# Design review: an antibody Fv against an archaeal CARDB domain-containing protein

The target is a CARDB domain-containing protein from a Euryarchaeota archaeon, and the sequence here may be one domain of it.

Target sequence: MAPPPGIGVPSTGTILLTLENPTSAEETVRILIDDSEVAKLTIPAGATQRASLPIGISAGPATPTSLEAVTAGGKRLQQSVTLVPGGAVPVSLRLE

The site is mostly β-strand, offering both hydrophobic side chains and backbone groups for hydrogen bonding.

Starting Fv: VH: EVQLVESGAEVKKPGSSVKVSCKASGGSFRNYGVTWVRQAPGQGLEWVGGFFPIGSGTNYAQKFQGRVTITADESTSTAYMELTSLTSEDTAVYYCARANFLQALGFDPWGQGTLVTVSS VL: DIQLTQSPSSLSASVGDRVTITCQASQDIDGFLNWYQQKPGKAPNLLIYDASSLHTGVPSRFRGSGSGTDFTFTISSLQPEDIATYYCQQGYPPPYTFGQGTRLEIK

A model of the two together, with the target as the first chain:
Amino acid sequence: MAPPPGIGVPSTGTILLTLENPTSAEETVRILIDDSEVAKLTIPAGATQRASLPIGISAGPATPTSLEAVTAGGKRLQQSVTLVPGGAVPVSLRLE
Amino acid sequence: EVQLVESGAEVKKPGSSVKVSCKASGGSFRNYGVTWVRQAPGQGLEWVGGFFPIGSGTNYAQKFQGRVTITADESTSTAYMELTSLTSEDTAVYYCARANFLQALGFDPWGQGTLVTVSS
Amino acid sequence: DIQLTQSPSSLSASVGDRVTITCQASQDIDGFLNWYQQKPGKAPNLLIYDASSLHTGVPSRFRGSGSGTDFTFTISSLQPEDIATYYCQQGYPPPYTFGQGTRLEIK
Repeated sequence: MAPPPGIGVPSTGTILLTLENPTSAEETVRILIDDSEVAKLTIPAGATQRASLPIGISAGPATPTSLEAVTAGGKRLQQSVTLVPGGAVPVSLRLE
Repeated sequence: EVQLVESGAEVKKPGSSVKVSCKASGGSFRNYGVTWVRQAPGQGLEWVGGFFPIGSGTNYAQKFQGRVTITADESTSTAYMELTSLTSEDTAVYYCARANFLQALGFDPWGQGTLVTVSS
Repeated sequence: DIQLTQSPSSLSASVGDRVTITCQASQDIDGFLNWYQQKPGKAPNLLIYDASSLHTGVPSRFRGSGSGTDFTFTISSLQPEDIATYYCQQGYPPPYTFGQGTRLEIK
């Protein structure tokens, strides 16, 4: 019998997110992981926000994780990220 | 205001298992993770592992891999840590804490701690 | 696992003194470092997150700074209630780790 997932083996990968708001206005951004909203962030004009996002991943072959940032005005930034157990991937998104 | 309340102290024999619960009141684990940290008498803080709600992931410190299972029941706002094959070196206070991984806000709040004593 | 080394392991200082504690990471952790205070018999309390951000309700005499591998925690004017053990903790990717702690006493 195979051991249950997560016992003794990391079942997470991490996105190290840098989100840059170079605009002259404060932005409220929804963060979606695989089409599910996981947070709203408010980023002041000209500011950068960083986040460390541990994400549960399935056993087996690595599959892409979809990361999307959506502004209140409807602008969408999307990036596909391949995570491995215990790994970390930097992702930079710049609002325009 | 969120409070974390842990289950009561346990006295266990070597080779047995313990399961500690951690219930959130006044809030939930919504968009937060749960982490477990232990402290042996007179010693420092040691991270055991955590449950991460995005994708229902887990991660454990290497020394506990194979002996620890961390789960969460979002419907009851309760997290659990089970540690198996106990030895006297596992005698410690076990804390749960809420973690805000999205904003790197550290661990806050913490439970009151659960003393687990392993003796023959 | 990322190792965190605090210095000093213990210190004594007088009320009103400036107290400095350092934390060195075994690899670059950007700014993902937190500081906690723990008093005997109590759970730890978060003081500083993200290297330099003061947690809600924490007195302004507490300050954190640094990035990369070298971080500093400072109490600008030590108060009697600051007797505690202080821990740094990295929140980069898991597995998370703590420094060994710094025990602070009043002379």

Numbering is sequential along each chain. H: and L: mark the binder's heavy and light chains, and unprefixed residues belong to the target.

Initially, CDR-H2 covers Ile33, Val38 and Ile55 and hydrogen-bonds to Ser11. CDR-H3 lies against Leu53 and Pro54, while the light chain meets Leu16, Arg50 and Ser52. All structures and binding outcomes here are computational estimates, and none has been measured.

## H:G57L

H:Gly57 in CDR-H2 only grazes Ser11, Thr12 and Gly56. Leucine is predicted to be neutral, so the starting Fv remains the working design. The new side chain contacts Thr12 and Pro54 through Gly56, but the pose shifts and H:Thr58 loses backbone hydrogen bonds to Ser11. Gains and losses may cancel.

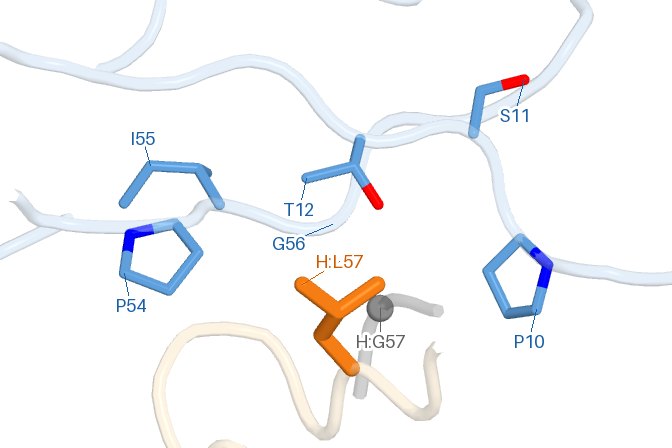
H:G57L near Thr12, Pro54 and Ile55, with the old side chain gray, the new one orange and target residues blue. Here and below, any dashes link polar atoms that lie close in one sampled model; the text goes by what most predictions agree on, which may be fewer bonds.

## H:F52W and L:P94L

H:Phe52 in CDR-H2 rests on Thr12 and Pro54, and L:Pro94 in CDR-L3 also meets Pro54. Computed binding goes down. Tryptophan keeps only Pro54, leucine turns to Thr12, and in the shifted pose H:Ile54 loses Ile55 and Gly56. Two enlarged side chains may crowd this surface.

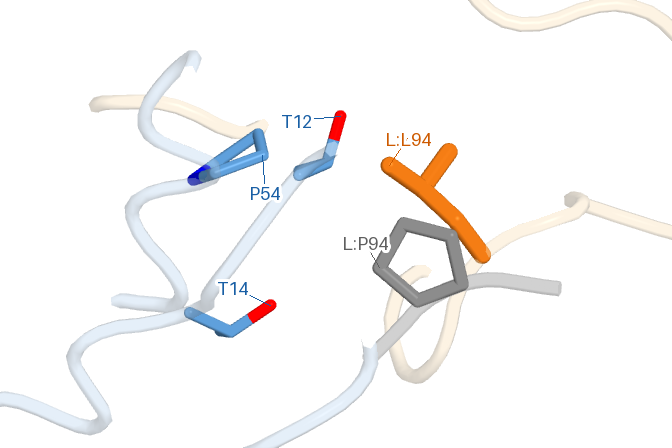
L:P94L beside Thr12, Thr14 and Pro54.

## H:N31S and H:I54L

H:Asn31 in CDR-H1 brushes Val38. H:Ile54 in CDR-H2 sits against Ile33, Val38 and Ile55, with a backbone hydrogen bond to Gly56. The variant comes out behind in the prediction. Serine remains peripheral, while leucine loses Ile33 and the Gly56 bond. Isoleucine's branching may fit this patch better, though the pair does not isolate it.

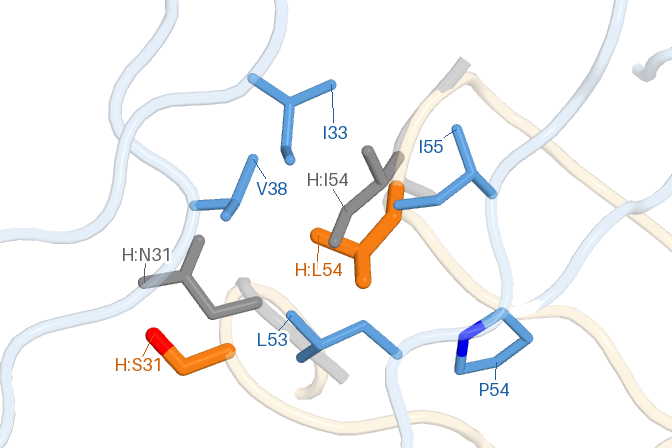
H:I54L and H:N31S with Ile33, Val38 and Ile55.

## H:T58P

H:Thr58 in CDR-H2 hydrogen-bonds to Ser11 through its backbone and side chain. Proline is predicted to be deleterious. The pose shifts and those bonds disappear, leaving a faint contact with Pro10. Proline has no amide hydrogen and restricts the backbone, which probably suits this segment poorly.

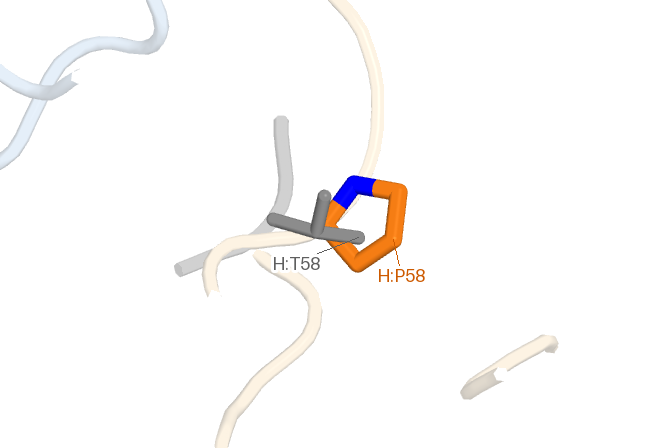
H:T58P, with the old binder laid onto the new pose.

## H:G57A

This edit adds a methyl group to H:Gly57, which lies loosely beside Ser11, Thr12 and Gly56. Computed binding goes up, and the variant becomes the working design. Alanine nestles against Ile55, H:Phe101 gains a backbone hydrogen bond with Ser52, and H:Thr58 loses one with Ser11. Leucine gains that Ser52 bond too, so alanine's advantage may be adding hydrophobic contact without displacing the Fv.

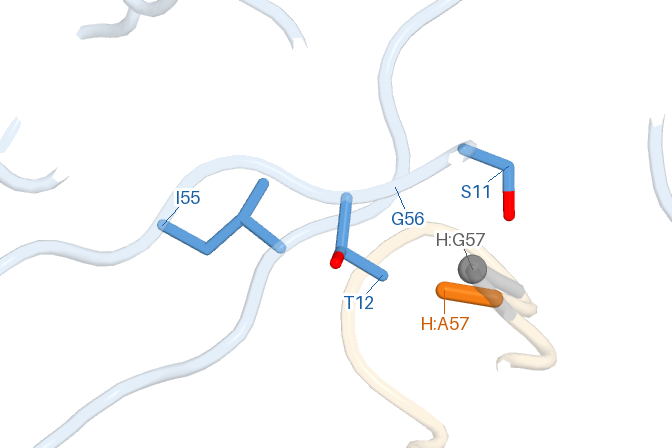
H:G57A among Ser11, Thr12, Ile55 and Gly56.

## H:L105D and L:P93R

H:Leu105 in CDR-H3 covers Ser52 and Pro54, while L:Pro93 in CDR-L3 now lacks a steady contact. The pair falls behind in the prediction. Arginine reaches Thr14, but aspartate makes no lasting contact. Trading hydrophobic packing for an unpartnered charge is a plausible cost.

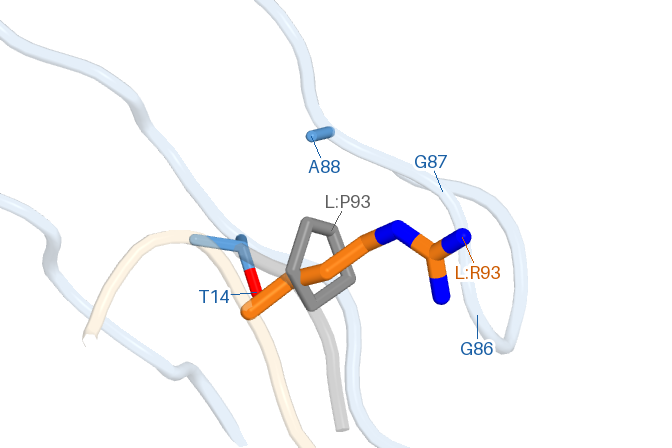
L:P93R near Thr14, Gly86 and Ala88.

## H:F52Y and L:D50E

H:Phe52 contacts Pro54, and L:Asp50 in CDR-L2 lies against Arg50 in a salt bridge. Together the edits lower computed binding. Tyrosine keeps Pro54, and glutamate keeps the salt bridge but loses the packing. The longer acid may fit less snugly, or the added hydroxyl may be costly to bury.

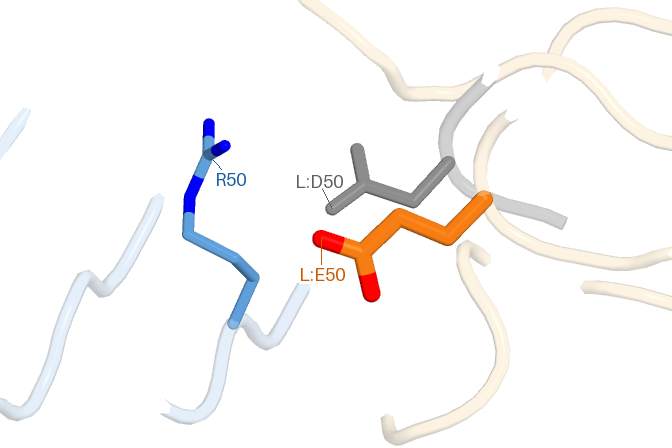
L:D50E beside Arg50.

## H:F51T and L:G91V

H:Phe51 in CDR-H2 has no stable target contact, and L:Gly91 in CDR-L3 bonds to Ser52 through its backbone. Computed binding is essentially unchanged, and neither edit is kept. Valine only skims Ser52, while L:Tyr92 gains Ala88, perhaps offsetting the lost bond.

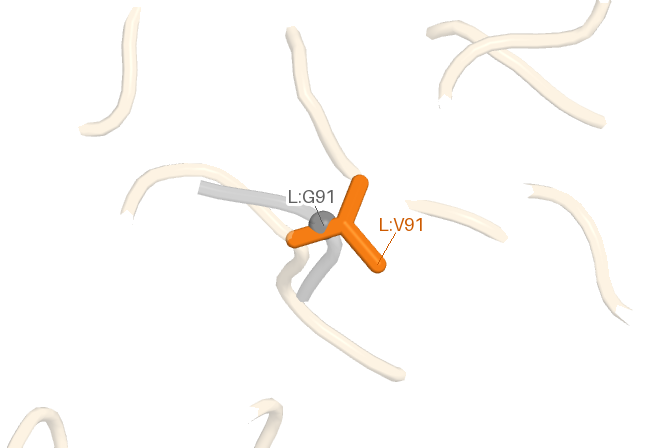
Close-up of L:G91V.

## H:S56G and H:L105F

H:Ser56 in CDR-H2 makes no consistent contact, whereas H:Leu105 touches Ser52 and Pro54. The combination is predicted to be deleterious. Phenylalanine retains only Pro54. Its ring may fit less well, or glycine may loosen CDR-H2.

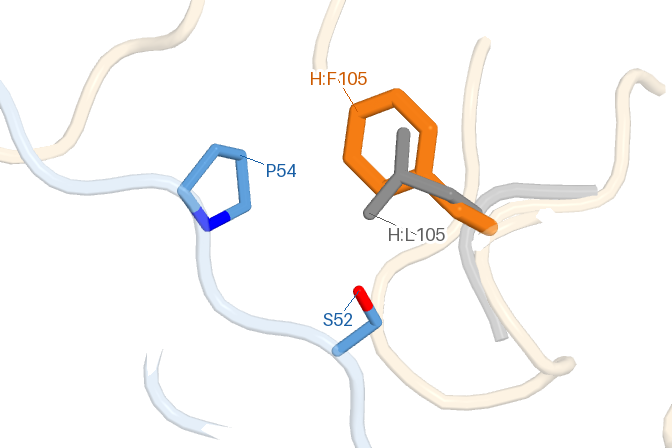
H:L105F with Ser52 and Pro54.

## H:F51I and H:L102N

H:Phe51 has no steady partner on the target. H:Leu102 in CDR-H3 leans on Leu41 and bonds to Gln49 through its backbone. Computed binding drops sharply. Asparagine preserves both interactions, so the contacts do not explain the loss. A polar amide beside Leu41, or disturbed packing within the heavy chain, could contribute.

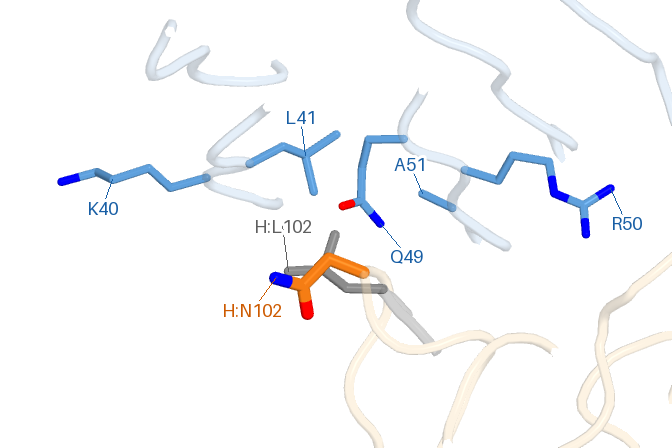
H:L102N near Leu41, Gln49 and Arg50.

## H:L102P and L:F32L

H:Leu102 engages Leu41 and Gln49, while L:Phe32 in CDR-L1 spans Leu16, Arg50 and Ser52. This variant comes out far behind in the prediction. Proline contacts Ala39 instead, the Gln49 bond is lost, and so is the H:Phe101 bond to Ser52. L:Leu32 scarcely reaches the ring's former partners. Both backbone disruption and lost packing probably matter.

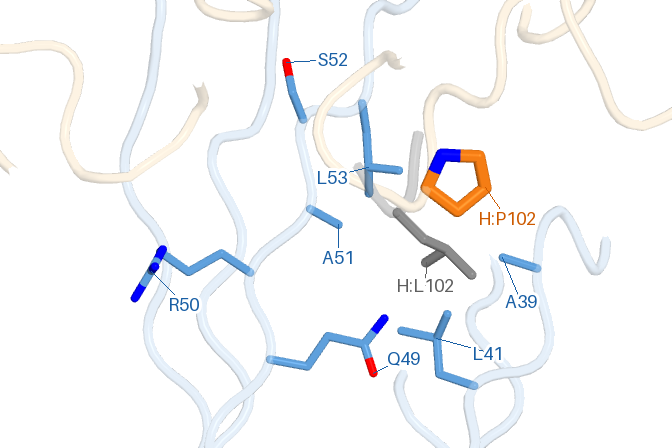
H:L102P with Ala39, Leu41 and Gln49.

## H:F101Y and L:F32Y

H:Phe101 in CDR-H3 pairs with the Ser52 backbone and covers Leu53 and Pro54. L:Phe32 lies across Leu16, Arg50 and Ser52. The edits are predicted to be beneficial, and both enter the working design. Each tyrosine keeps its predecessor's partners, so the contacts offer no clear explanation. Hydroxyls may suit partly exposed ring edges, but neither edit can be credited alone.

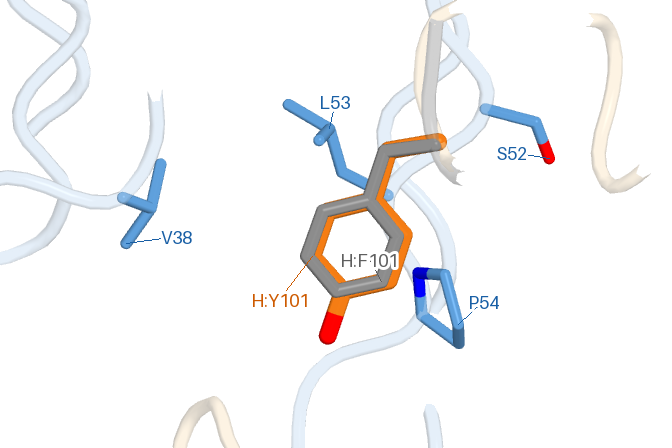
H:F101Y beside Ser52, Leu53 and Pro54.

## H:A57V

In the current working design, H:Ala57 touches Thr12. Valine leaves computed binding about level, so alanine stays. Valine meets Ile55 and Gly56, while L:Pro94 picks up Thr12. The extra bulk seems to redistribute contact without a net benefit.

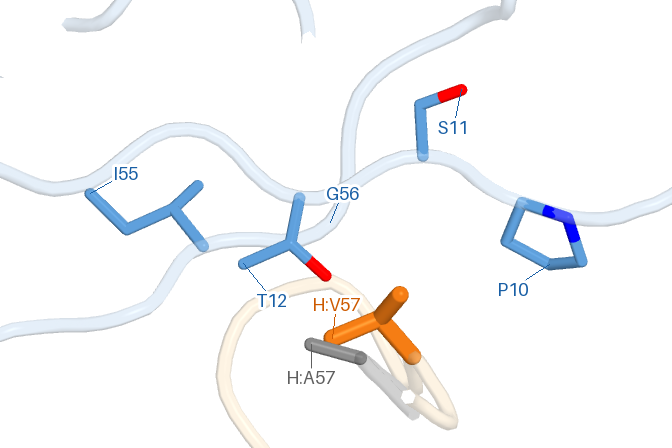
H:A57V near Thr12, Ile55 and Gly56.

## H:A104P and L:P93K

Neither H:Ala104 in CDR-H3 nor L:Pro93 holds a steady target contact. The variant comes out ahead in the prediction and becomes the working design. Proline settles against Arg50, Ala51 and Ser52, while lysine lies on Ala88 and hydrogen-bonds to the Gly86 backbone. These gains apparently outweigh packing lost by H:Leu102 and H:Leu105. Proline may also stiffen CDR-H3, although the two contributions cannot be separated.

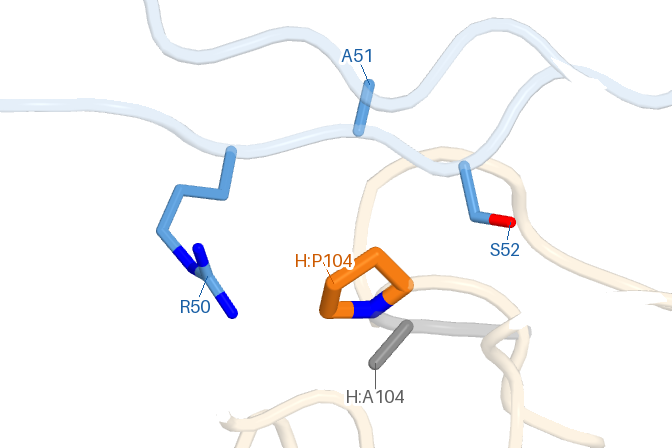
H:A104P with Arg50, Ala51 and Ser52.

## H:G55T and H:T58Y

In CDR-H2, H:Gly55 grazes Gly56, and H:Thr58 now only brushes Pro10 and Thr12. The pair is predicted to be neutral and is not carried forward. Tyrosine reaches Ala2 and Pro3 and makes a backbone hydrogen bond to Thr12. Threonine takes over Ile33, Ile55 and the Gly56 bond from H:Ile54, so much of its apparent gain is probably an exchange.

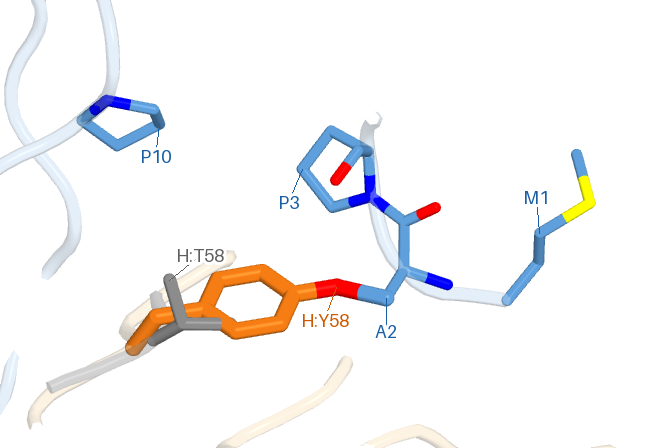
H:T58Y near Ala2, Pro3 and Pro10.

## H:Y101W and L:G31Q

H:Tyr101 bonds to Ser52 and covers Leu53 and Pro54, while L:Gly31 in CDR-L1 just reaches Arg50. Computed binding holds steady, and the working design is unchanged. Tryptophan keeps Ser52 and Leu53 but trades Pro54 for Ala39 and Ala51, and glutamine stays marginal. Added packing may be balanced by lost hydrogen bonds from H:Leu102 to Gln49 and from L:Tyr32 to Arg50.

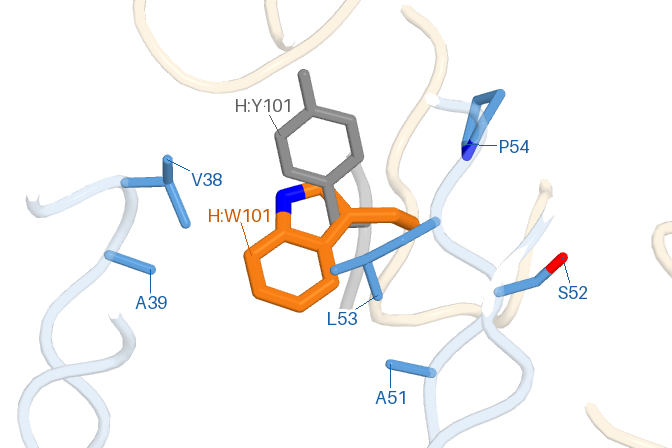
H:Y101W among Ala39, Ala51, Ser52 and Leu53.

## The final design

The best design carries H:G57A, H:F101Y, H:A104P, L:F32Y and L:P93K. Its computed binding is far above that of the starting Fv, and its interface is predicted with confidence.

Final Fv: VH: EVQLVESGAEVKKPGSSVKVSCKASGGSFRNYGVTWVRQAPGQGLEWVGGFFPIGSATNYAQKFQGRVTITADESTSTAYMELTSLTSEDTAVYYCARANYLQPLGFDPWGQGTLVTVSS VL: DIQLTQSPSSLSASVGDRVTITCQASQDIDGYLNWYQQKPGKAPNLLIYDASSLHTGVPSRFRGSGSGTDFTFTISSLQPEDIATYYCQQGYKPPYTFGQGTRLEIK

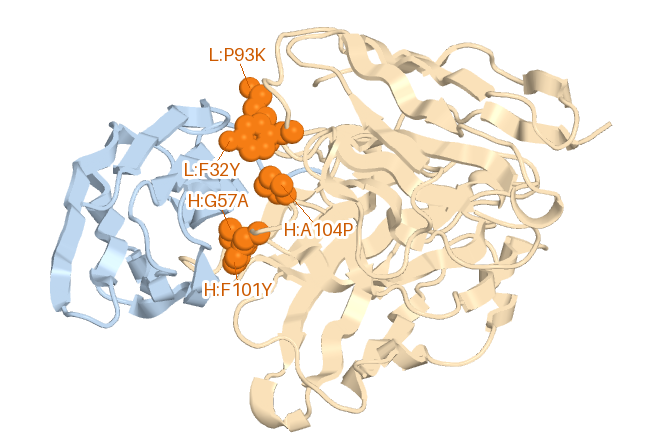
The final complex, with the target pale blue, the binder pale orange and side chains that differ from the start as orange spheres.

## What this target wants from a binder

The predictions favor a binder built around the strand from Gln49 to Gly56. Backbone hydrogen bonds run from H:Leu102 to Gln49, from H:Tyr101 and L:Gly91 to Ser52, and from H:Ile54 to Gly56. Aromatic rings at H:101 and L:32 cover this strand, with the tyrosine pair preferred to phenylalanines, while L:Asp30 and L:Asp50 match the charge of Arg50.

Around Ile33, Val38 and Ile55, the models favor isoleucine at H:54 and a small hydrophobic residue, alanine or valine, at H:57. H:Phe52 covers Pro54. H:Pro104 and L:Lys93 are favored as a pair, adding contact at the central strand and at Gly86 and Ala88.

The predictions argue against proline at H:58. They also suggest caution with asparagine or proline at H:102, leucine at L:32, larger rings at H:52, and aspartate or phenylalanine at H:105, although each of these appears only alongside another edit. Extra contacts alone do not reliably raise computed binding, especially when they displace existing ones.